# Editing a nanobody against the RRM domain of tobacco eIF3B

A binder at this site had to cover a few hydrophobic side chains while accommodating the lysines, arginine and aspartate around them, whose charges are costly to bury without polar partners. The site lay across helix and loop residues in the RRM domain of eukaryotic translation initiation factor 3 subunit B from Nicotiana tabacum.

Target sequence: NILVVDNLPVVPKEKFEKLEGVVRKIYSQLGVIKEDGLWMPVDPETHKTLGYCFIEYNTPQEAELSKEKTHGYKLDRSHIFAVNMFDD

Starting nanobody: QVQLQESGGGLVQAGGSLRLSCAVSGITISDYYMYWYRQAPGKQRELVAIILGNGNPLYADSAKGRFTISRDNTKNTVYLQMDNLKPEDTAVYYCNAWTADDDYWGQGTQVTVSS

This is the structural model for those sequences.
């Protein structure tokens, strides 16, 4: 019930909140994200995001629906979501 | 030179409607995440609505069902239609154009909703 959303913009720490907020609003429309279920890794040395995030839903059905609805979603001209199920 | 110019604010009675405009020059709005924010006196700036580069809108909970974000790419203008206005909607409303590389803000337009 965890998605990996790839091809996100790489943004500095200062811009993290807006990017995370956009992703959260998109995926919250499709299911209930678990408490602390959205994680956007940041490089501790560069302080920039790594271009992907994890999203854990309460149910596998919500995760499958979200993958179906968002894989190939054009976030902007340079970034098209590549969404896969995270195994294990 | 990038400019974002908000307009359409003003004084309106509760239950009324206003349409805000953000006329943009220097960039193409469909390349940007276009935001409306608002800030009431003594409060932190808060998100109202977003229109993504693909044209899809997203709303804060406070705006859902009452506000509609839209855009006209030929006029390079973003709109916020505000219906059923309430006194708690009183704020300065800001337009924001955002990407990984750019963060541009307008100067804001005042919206005042009287009871």
């Amino acid at each position: 019930n965890i998605l990996v959303v790839d091809n996100l913009p790489v943004v500095p720490k200062e811009k993290f909140e807006k990017l995370e907020g956009v992703v959260r609003k998109i995926y919250s429309q499709l299911g209930v994200i678990k408490e602390d279920g959205l994680w956007m890794p940041v490089d501790p040395e560069t302080h920039k995001t790594l271009g992907y995030c994890f999203i854990e839903y309460n149910t596998p059905q919500e995760a499958e629906l979200s993958k179906e609805k968002t894989h190939g979603y054009k976030l902007d001209r340079s970034h098209i979501f590549a969404v896969n199920m995270f195994d294990d | 030179q990038v400019q974002l110019q908000e307009s359409g604010g003003g004084l309106v009675q509760a239950g009324g409607s206003l349409r805000l405009s953000c006329a943009v020059s220097g960039i193409t709005i469909s390349d940007y995440y276009m935001y409306w924010y608002r800030q009431a006196p003594g409060k932190q700036r808060e998100l109202v609505a977003i229109i993504l580069g693909n044209g899809n809108p997203l709303y804060a909970d406070s705006a859902k069902g009452r506000f509609t974000i839209s855009r006209d790419n030929t006029k390079n203008t973003v709109y916020l239609q505000m219906d059923n206005l309430k006194p708690e909607d009183t704020a300065v409303y800001y337009c924001n154009a955002w990407t990984a590389d750019d963060d541009y803000w307008g100067q804001g337009t005042q919206v005042t909703v009287s009871s």

All structures and changes in binding were predicted by computation, not measured. Residues are numbered sequentially along each chain, without an antibody numbering scheme.

At the start, the nanobody's CDR1 reached target K18 and L75 to R77, while CDR2 spanned target V22, K25, I26, Y73 and K74. CDR3 met target K15, K18 and L19. Each candidate was made from the best design so far, called the parent, and compared with it.

## I50L and L52P

Editing CDR2 with I50L and L52P gave a candidate that ranked far worse. In the parent, L52 rested against target V22 and Y73, while I50 only grazed target V22 and K25. The candidate could not be placed reliably. Proline may have distorted the loop, but the two edits were not separated.

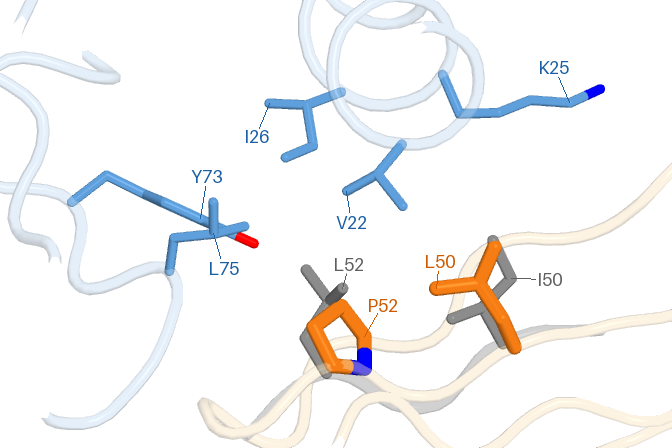
L52P and I50L near target V22, K25, I26, Y73 and L75, with old side chains in gray, new ones in orange and target residues in blue. Throughout, dashed lines are the polar contacts of just the one model drawn; the discussion ignores those that don't recur across predictions.

## Y33I and N96W

With Y33I in CDR1 and N96W in CDR3, computed binding went down. I33 still touched target L75 but lacked the tyrosine's packing and hydrogen bond with target D76. W96 lay against target K18 where asparagine had hydrogen-bonded to it, and binder D103 lost its salt bridge to the same lysine. Depriving that charge of polar partners may have outweighed new contacts elsewhere.

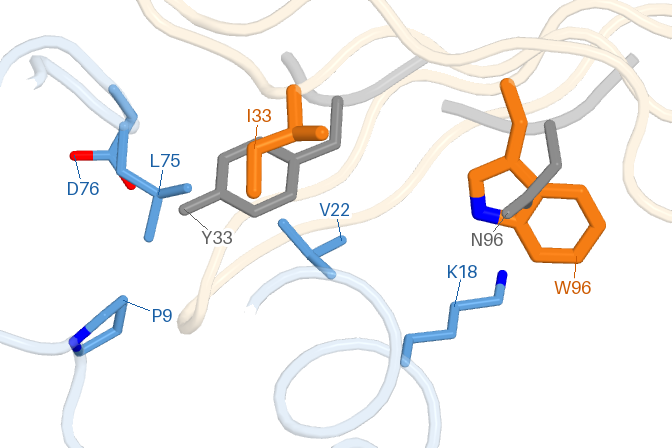
Y33I and N96W among target P9, K18, V22, L75 and D76.

## D103Y

The CDR3 edit D103Y ranked far worse. It removed the carboxylate that paired with target K18, and no dependable pose emerged. A bulky, neutral ring was probably a poor substitute for an acid beside that lysine.

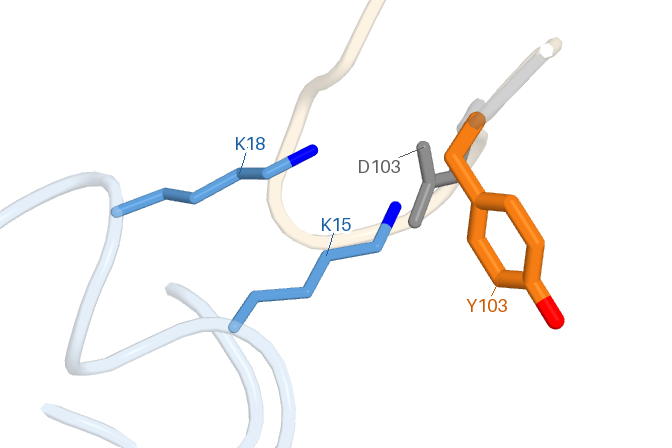
D103Y laid onto the parent's pose, beside target K15 and K18.

## N54S

Computed binding went up sharply with N54S in CDR2, and this candidate became the parent. Asparagine had hydrogen-bonded to target Y73 and the backbone of K74. Serine packed against target K74 and L75 and bonded to the backbone of both. Binder G53 and N56 also gained bonds to this backbone stretch, although N56 lost its bond to target Y73. The shorter side chain seemingly let the two loops fit more closely.

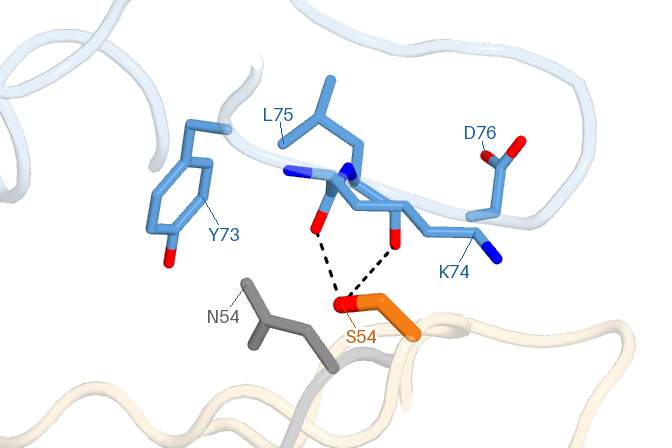
N54S beside target Y73, K74, L75 and D76.

## Y35F and L52T

A candidate carrying Y35F in CDR1 and L52T in CDR2 ranked far worse. In the parent, Y35 leaned on target K18, and L52 covered target V22, Y73 and L75. Without a trustworthy pose, the contacts could not explain the drop.

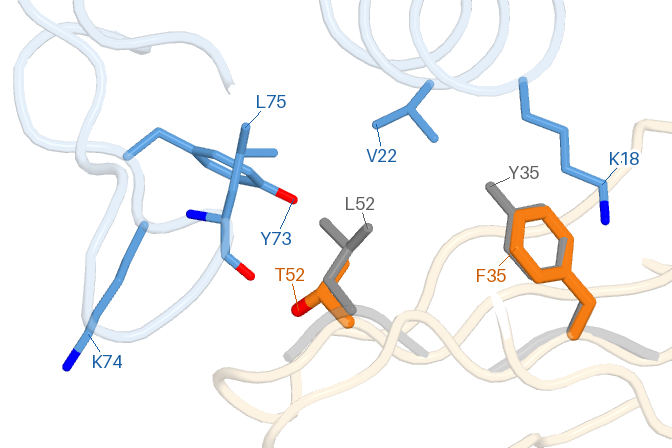
L52T and Y35F laid onto the parent's pose, with target K18, V22, Y73, K74 and L75.

## L52T

L52T alone sent computed binding far down. Threonine gained a hydrogen bond to target Y73 but no longer reached target V22 or L75. Binder G53 and N56 each lost a bond to the target backbone, and S54 stopped packing against target L75. In this parent, leucine's hydrophobic bulk apparently helped to seat CDR2.

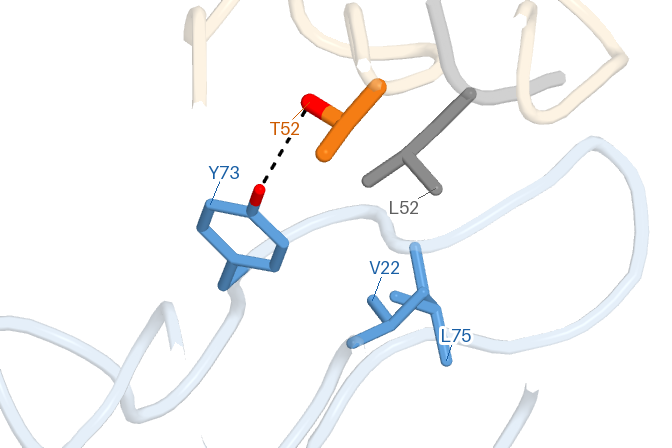
L52T facing target V22, Y73 and L75.

## S54Y

The S54Y candidate ranked far worse. Tyrosine spread over target K74, D76 and R77 but made none of serine's hydrogen bonds to the target backbone. Binder N56 also switched from the backbone of target K74 back to Y73. The ring was probably too large for the close fit that serine allowed.

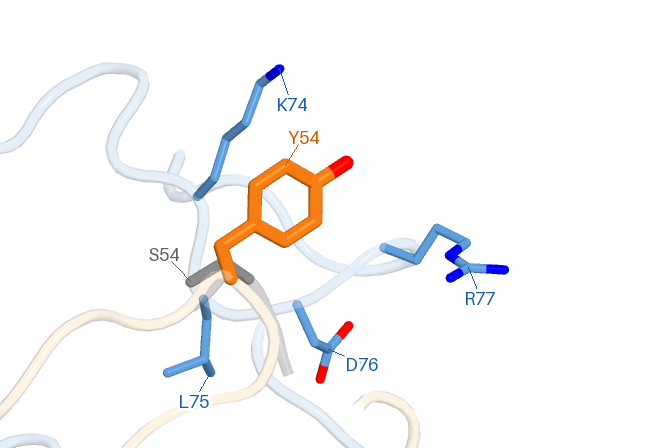
S54Y alongside target K74, L75, D76 and R77.

## Y35N

Y35N left computed binding about level, and the parent was retained. Asparagine made no lasting target contact, and both position 35 and binder Y37 stopped packing against target K18. Binder D103 picked up a contact with target K15. The ring at position 35 therefore seemed dispensable here.

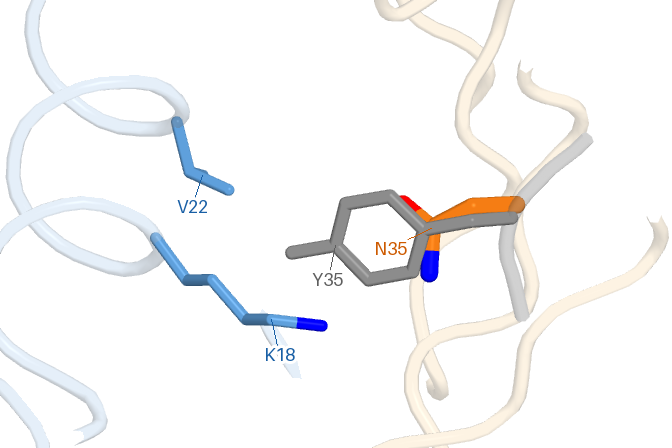
Y35N near target K18 and V22.

## D31S and S54G

Together, D31S in CDR1 and S54G in CDR2 ranked worse. Position 31 lost its salt bridge to target R77, although binder S30 gained a hydrogen bond to that arginine. G54 kept a backbone bond with target L75 but lost serine's other contacts. Either loss could have accounted for the result.

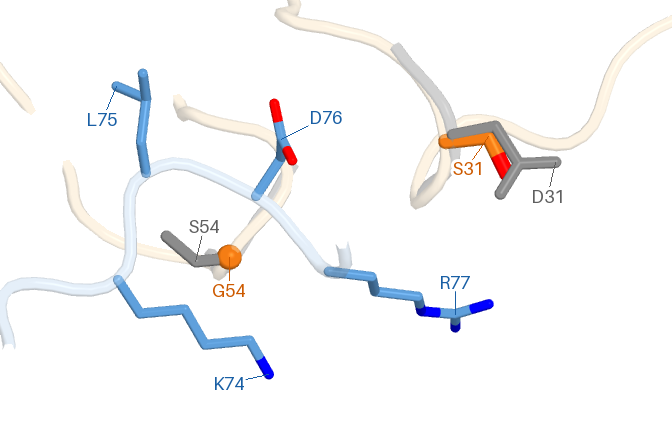
S54G and D31S with target K74, L75, D76 and R77.

## Y59E and D103A

Computed binding went down steeply with Y59E in CDR2 and D103A in CDR3. The parent's Y59 backbone had bonded to target K25, and D103 had paired with target K18. The candidate's pose was uncertain. The drop was consistent with a role for the acid at 103, though Y59E could also have contributed.

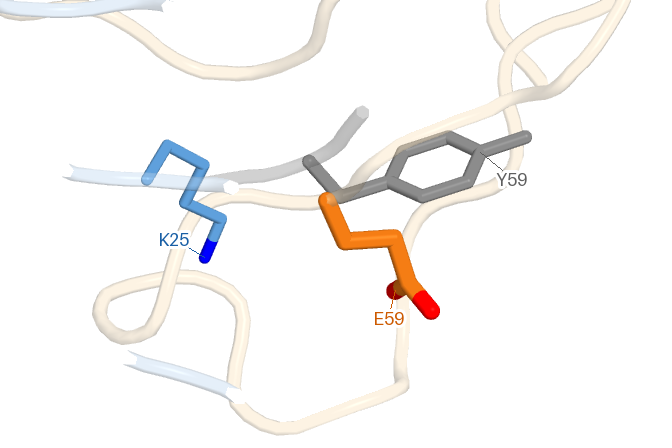
Y59E beside target K25.

## Y59R and A100G

Pairing Y59R with the CDR3 edit A100G ranked far worse and yielded no reliable placement. In the parent, these positions bonded through their backbones to target K25 and K15, respectively, and A100 touched target V11. Added positive charge near a lysine or a more flexible CDR3 might have been responsible.

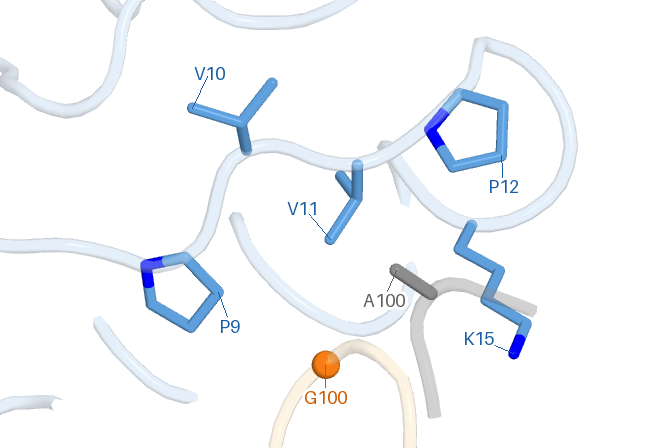
A100G near target P9, V10, V11, P12 and K15.

## Y59L and A100V

Y59L with A100V brought computed binding down. V100 preserved alanine's contacts with target V11 and K15. L59 lost the backbone bond to target K25 and only brushed K25 and Q29. This pointed tentatively to position 59, where the side chain may help to position the backbone, but neither edit was tested alone.

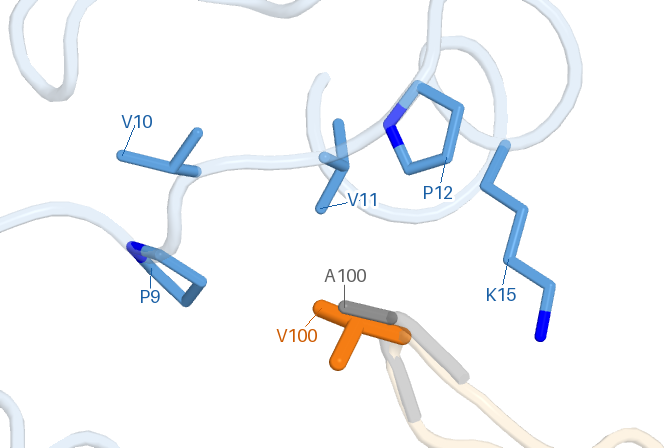
A100V near target P9, V10, V11, P12 and K15.

## Y33I and L52T

The candidate combining Y33I and L52T ranked better and became the parent, with N54S retained. I33 gave up target D76 and packed against V22 and L75. T52 left target V22, kept contact with Y73 and L75, and hydrogen-bonded to Y73. Binder D31 moved its salt bridge from target R77 to K74 and gained a backbone bond with R77. The backbone of binder S30 bonded to target K74, while S54 lost its bonds to target L75.

L52T alone had ranked far worse on the same parent, so its outcome depended on position 33. Isoleucine plausibly took over the hydrophobic coverage that threonine could not supply.

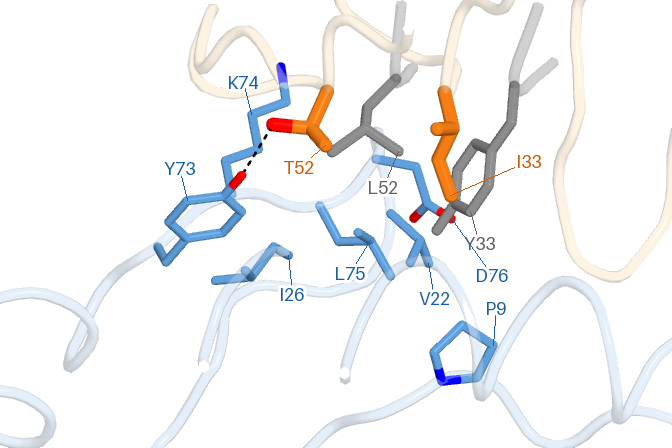
L52T and Y33I among target residues including V22, Y73, K74, L75 and D76.

## N96V and T99S

Two CDR3 edits, N96V and T99S, drove computed binding far down. Valine lost the hydrogen bond to target K18 and found no stable contact. S99 kept the backbone bond to target K15 but lost threonine's packing against target D76. Binder S30 and T52 also lost contacts. As with N96W, removing a polar partner of target K18 was a possible cause that was not isolated.

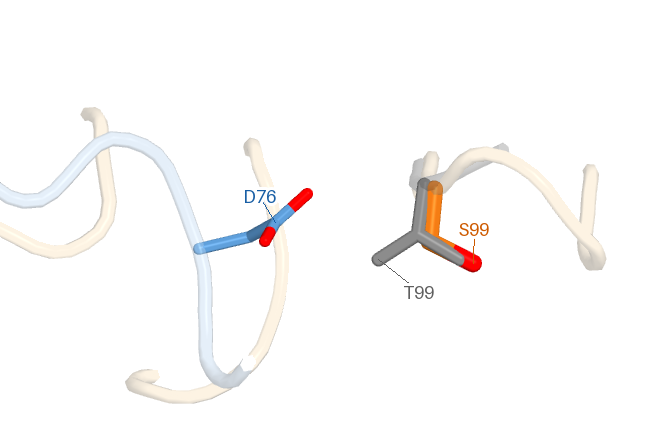
T99S beside target D76.

## L58F and D101Q

With L58F in CDR2 and D101Q in CDR3, the candidate ranked worse. F58 met target K25, I26 and Q29 as leucine had, and position 101 remained at the fringe of target K15. Binder I50 gained packing against target K25. These contacts did not explain the decline.

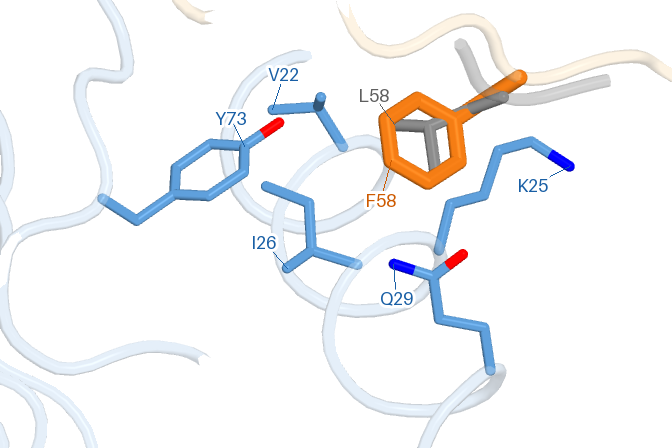
L58F with target V22, K25, I26, Q29 and Y73.

## Y35F

On its own, Y35F ranked about the same as the parent and was not kept. Phenylalanine stayed against target K18 and also reached V22, which binder I50 stopped touching. The tyrosine hydroxyl appeared to contribute little.

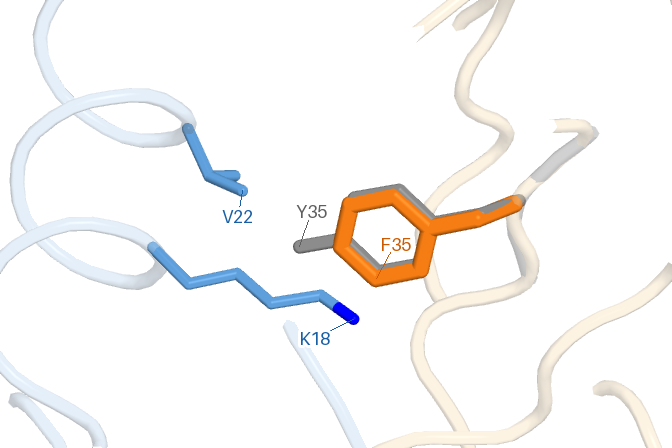
Y35F beside target K18 and V22.

## D31R and L58V

Computed binding went down heavily for D31R with L58V. R31 lost the salt bridge to target K74 and brought a positive charge close to target R77. The shorter V58 retained target K25 but fell short of I26 and Q29, and binder S30 and N56 lost hydrogen bonds. Both repulsion and reduced packing may have contributed.

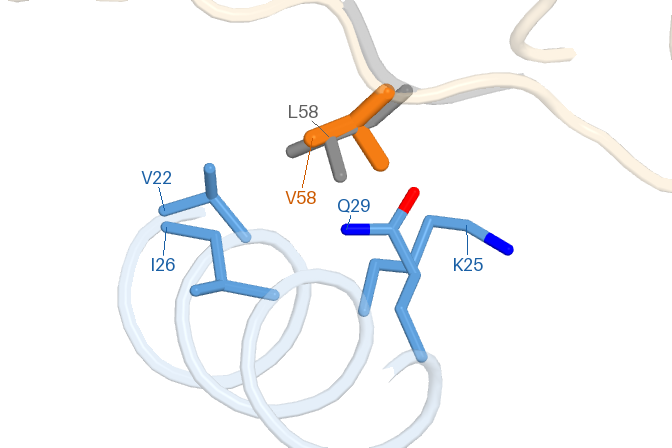
L58V with target V22, K25, I26 and Q29.

## I29V and Y35F

The CDR1 pair I29V and Y35F ranked better and was carried forward. F35 again lay against target K18 and V22, and this time binder Y37 gained a hydrogen bond to K18. Since Y35F alone had made little difference, the gain appeared to need I29V, by itself or in combination. Neither residue at 29 contacted the target steadily, so any effect was probably indirect, perhaps through the shape of CDR1.

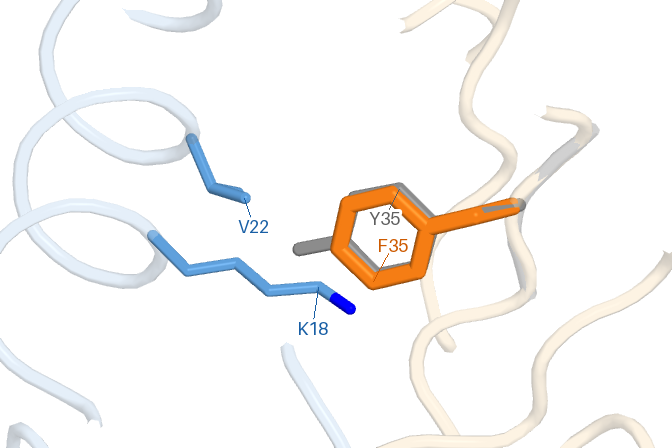
Y35F near target K18 and V22.

## The final design

The best design overall carried I29V, Y33I, Y35F, L52T and N54S. It ranked far better than the start, and its interface was predicted with confidence.

Final nanobody: QVQLQESGGGLVQAGGSLRLSCAVSGITVSDYIMFWYRQAPGKQRELVAIITGSGNPLYADSAKGRFTISRDNTKNTVYLQMDNLKPEDTAVYYCNAWTADDDYWGQGTQVTVSS

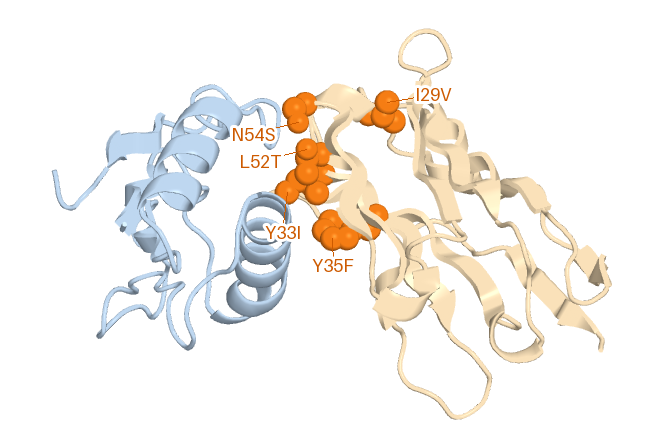
The whole final complex, with the target in pale blue, the binder in pale orange and side chains that differ from the start as orange spheres.

## What the predictions favored

Along the target loop from Y73 to R77, the predictions favored a close fit with backbone hydrogen bonds, supplied by binder G53 and a small serine at 54. An acid at binder 31 paired with the loop's positive charges. Beside target V22, Y73 and L75, binder positions 33 and 52 were best chosen together, with hydrophobic isoleucine accompanying the hydrogen-bonding threonine.

On the helical side, target K18 had polar partners in binder N96 and Y37 and aromatic neighbors in W98 and F35, although position 35 tolerated change. The CDR3 backbone held target K15. Binder L58 covered target K25, I26 and Q29, supported at K25 by L47 and the Y59 backbone. Aspartate at binder 103 seemed worth keeping, although its early salt bridge was not among the final contacts.

Single edits in the binder argued against tyrosine at 54 or 103, and against threonine at 52 while Y33 remained. Paired edits suggested, less firmly, avoiding proline at 52, positive charge at 31, hydrophobic replacements for N96, a change of size at 58 and the loss of tyrosine at 59.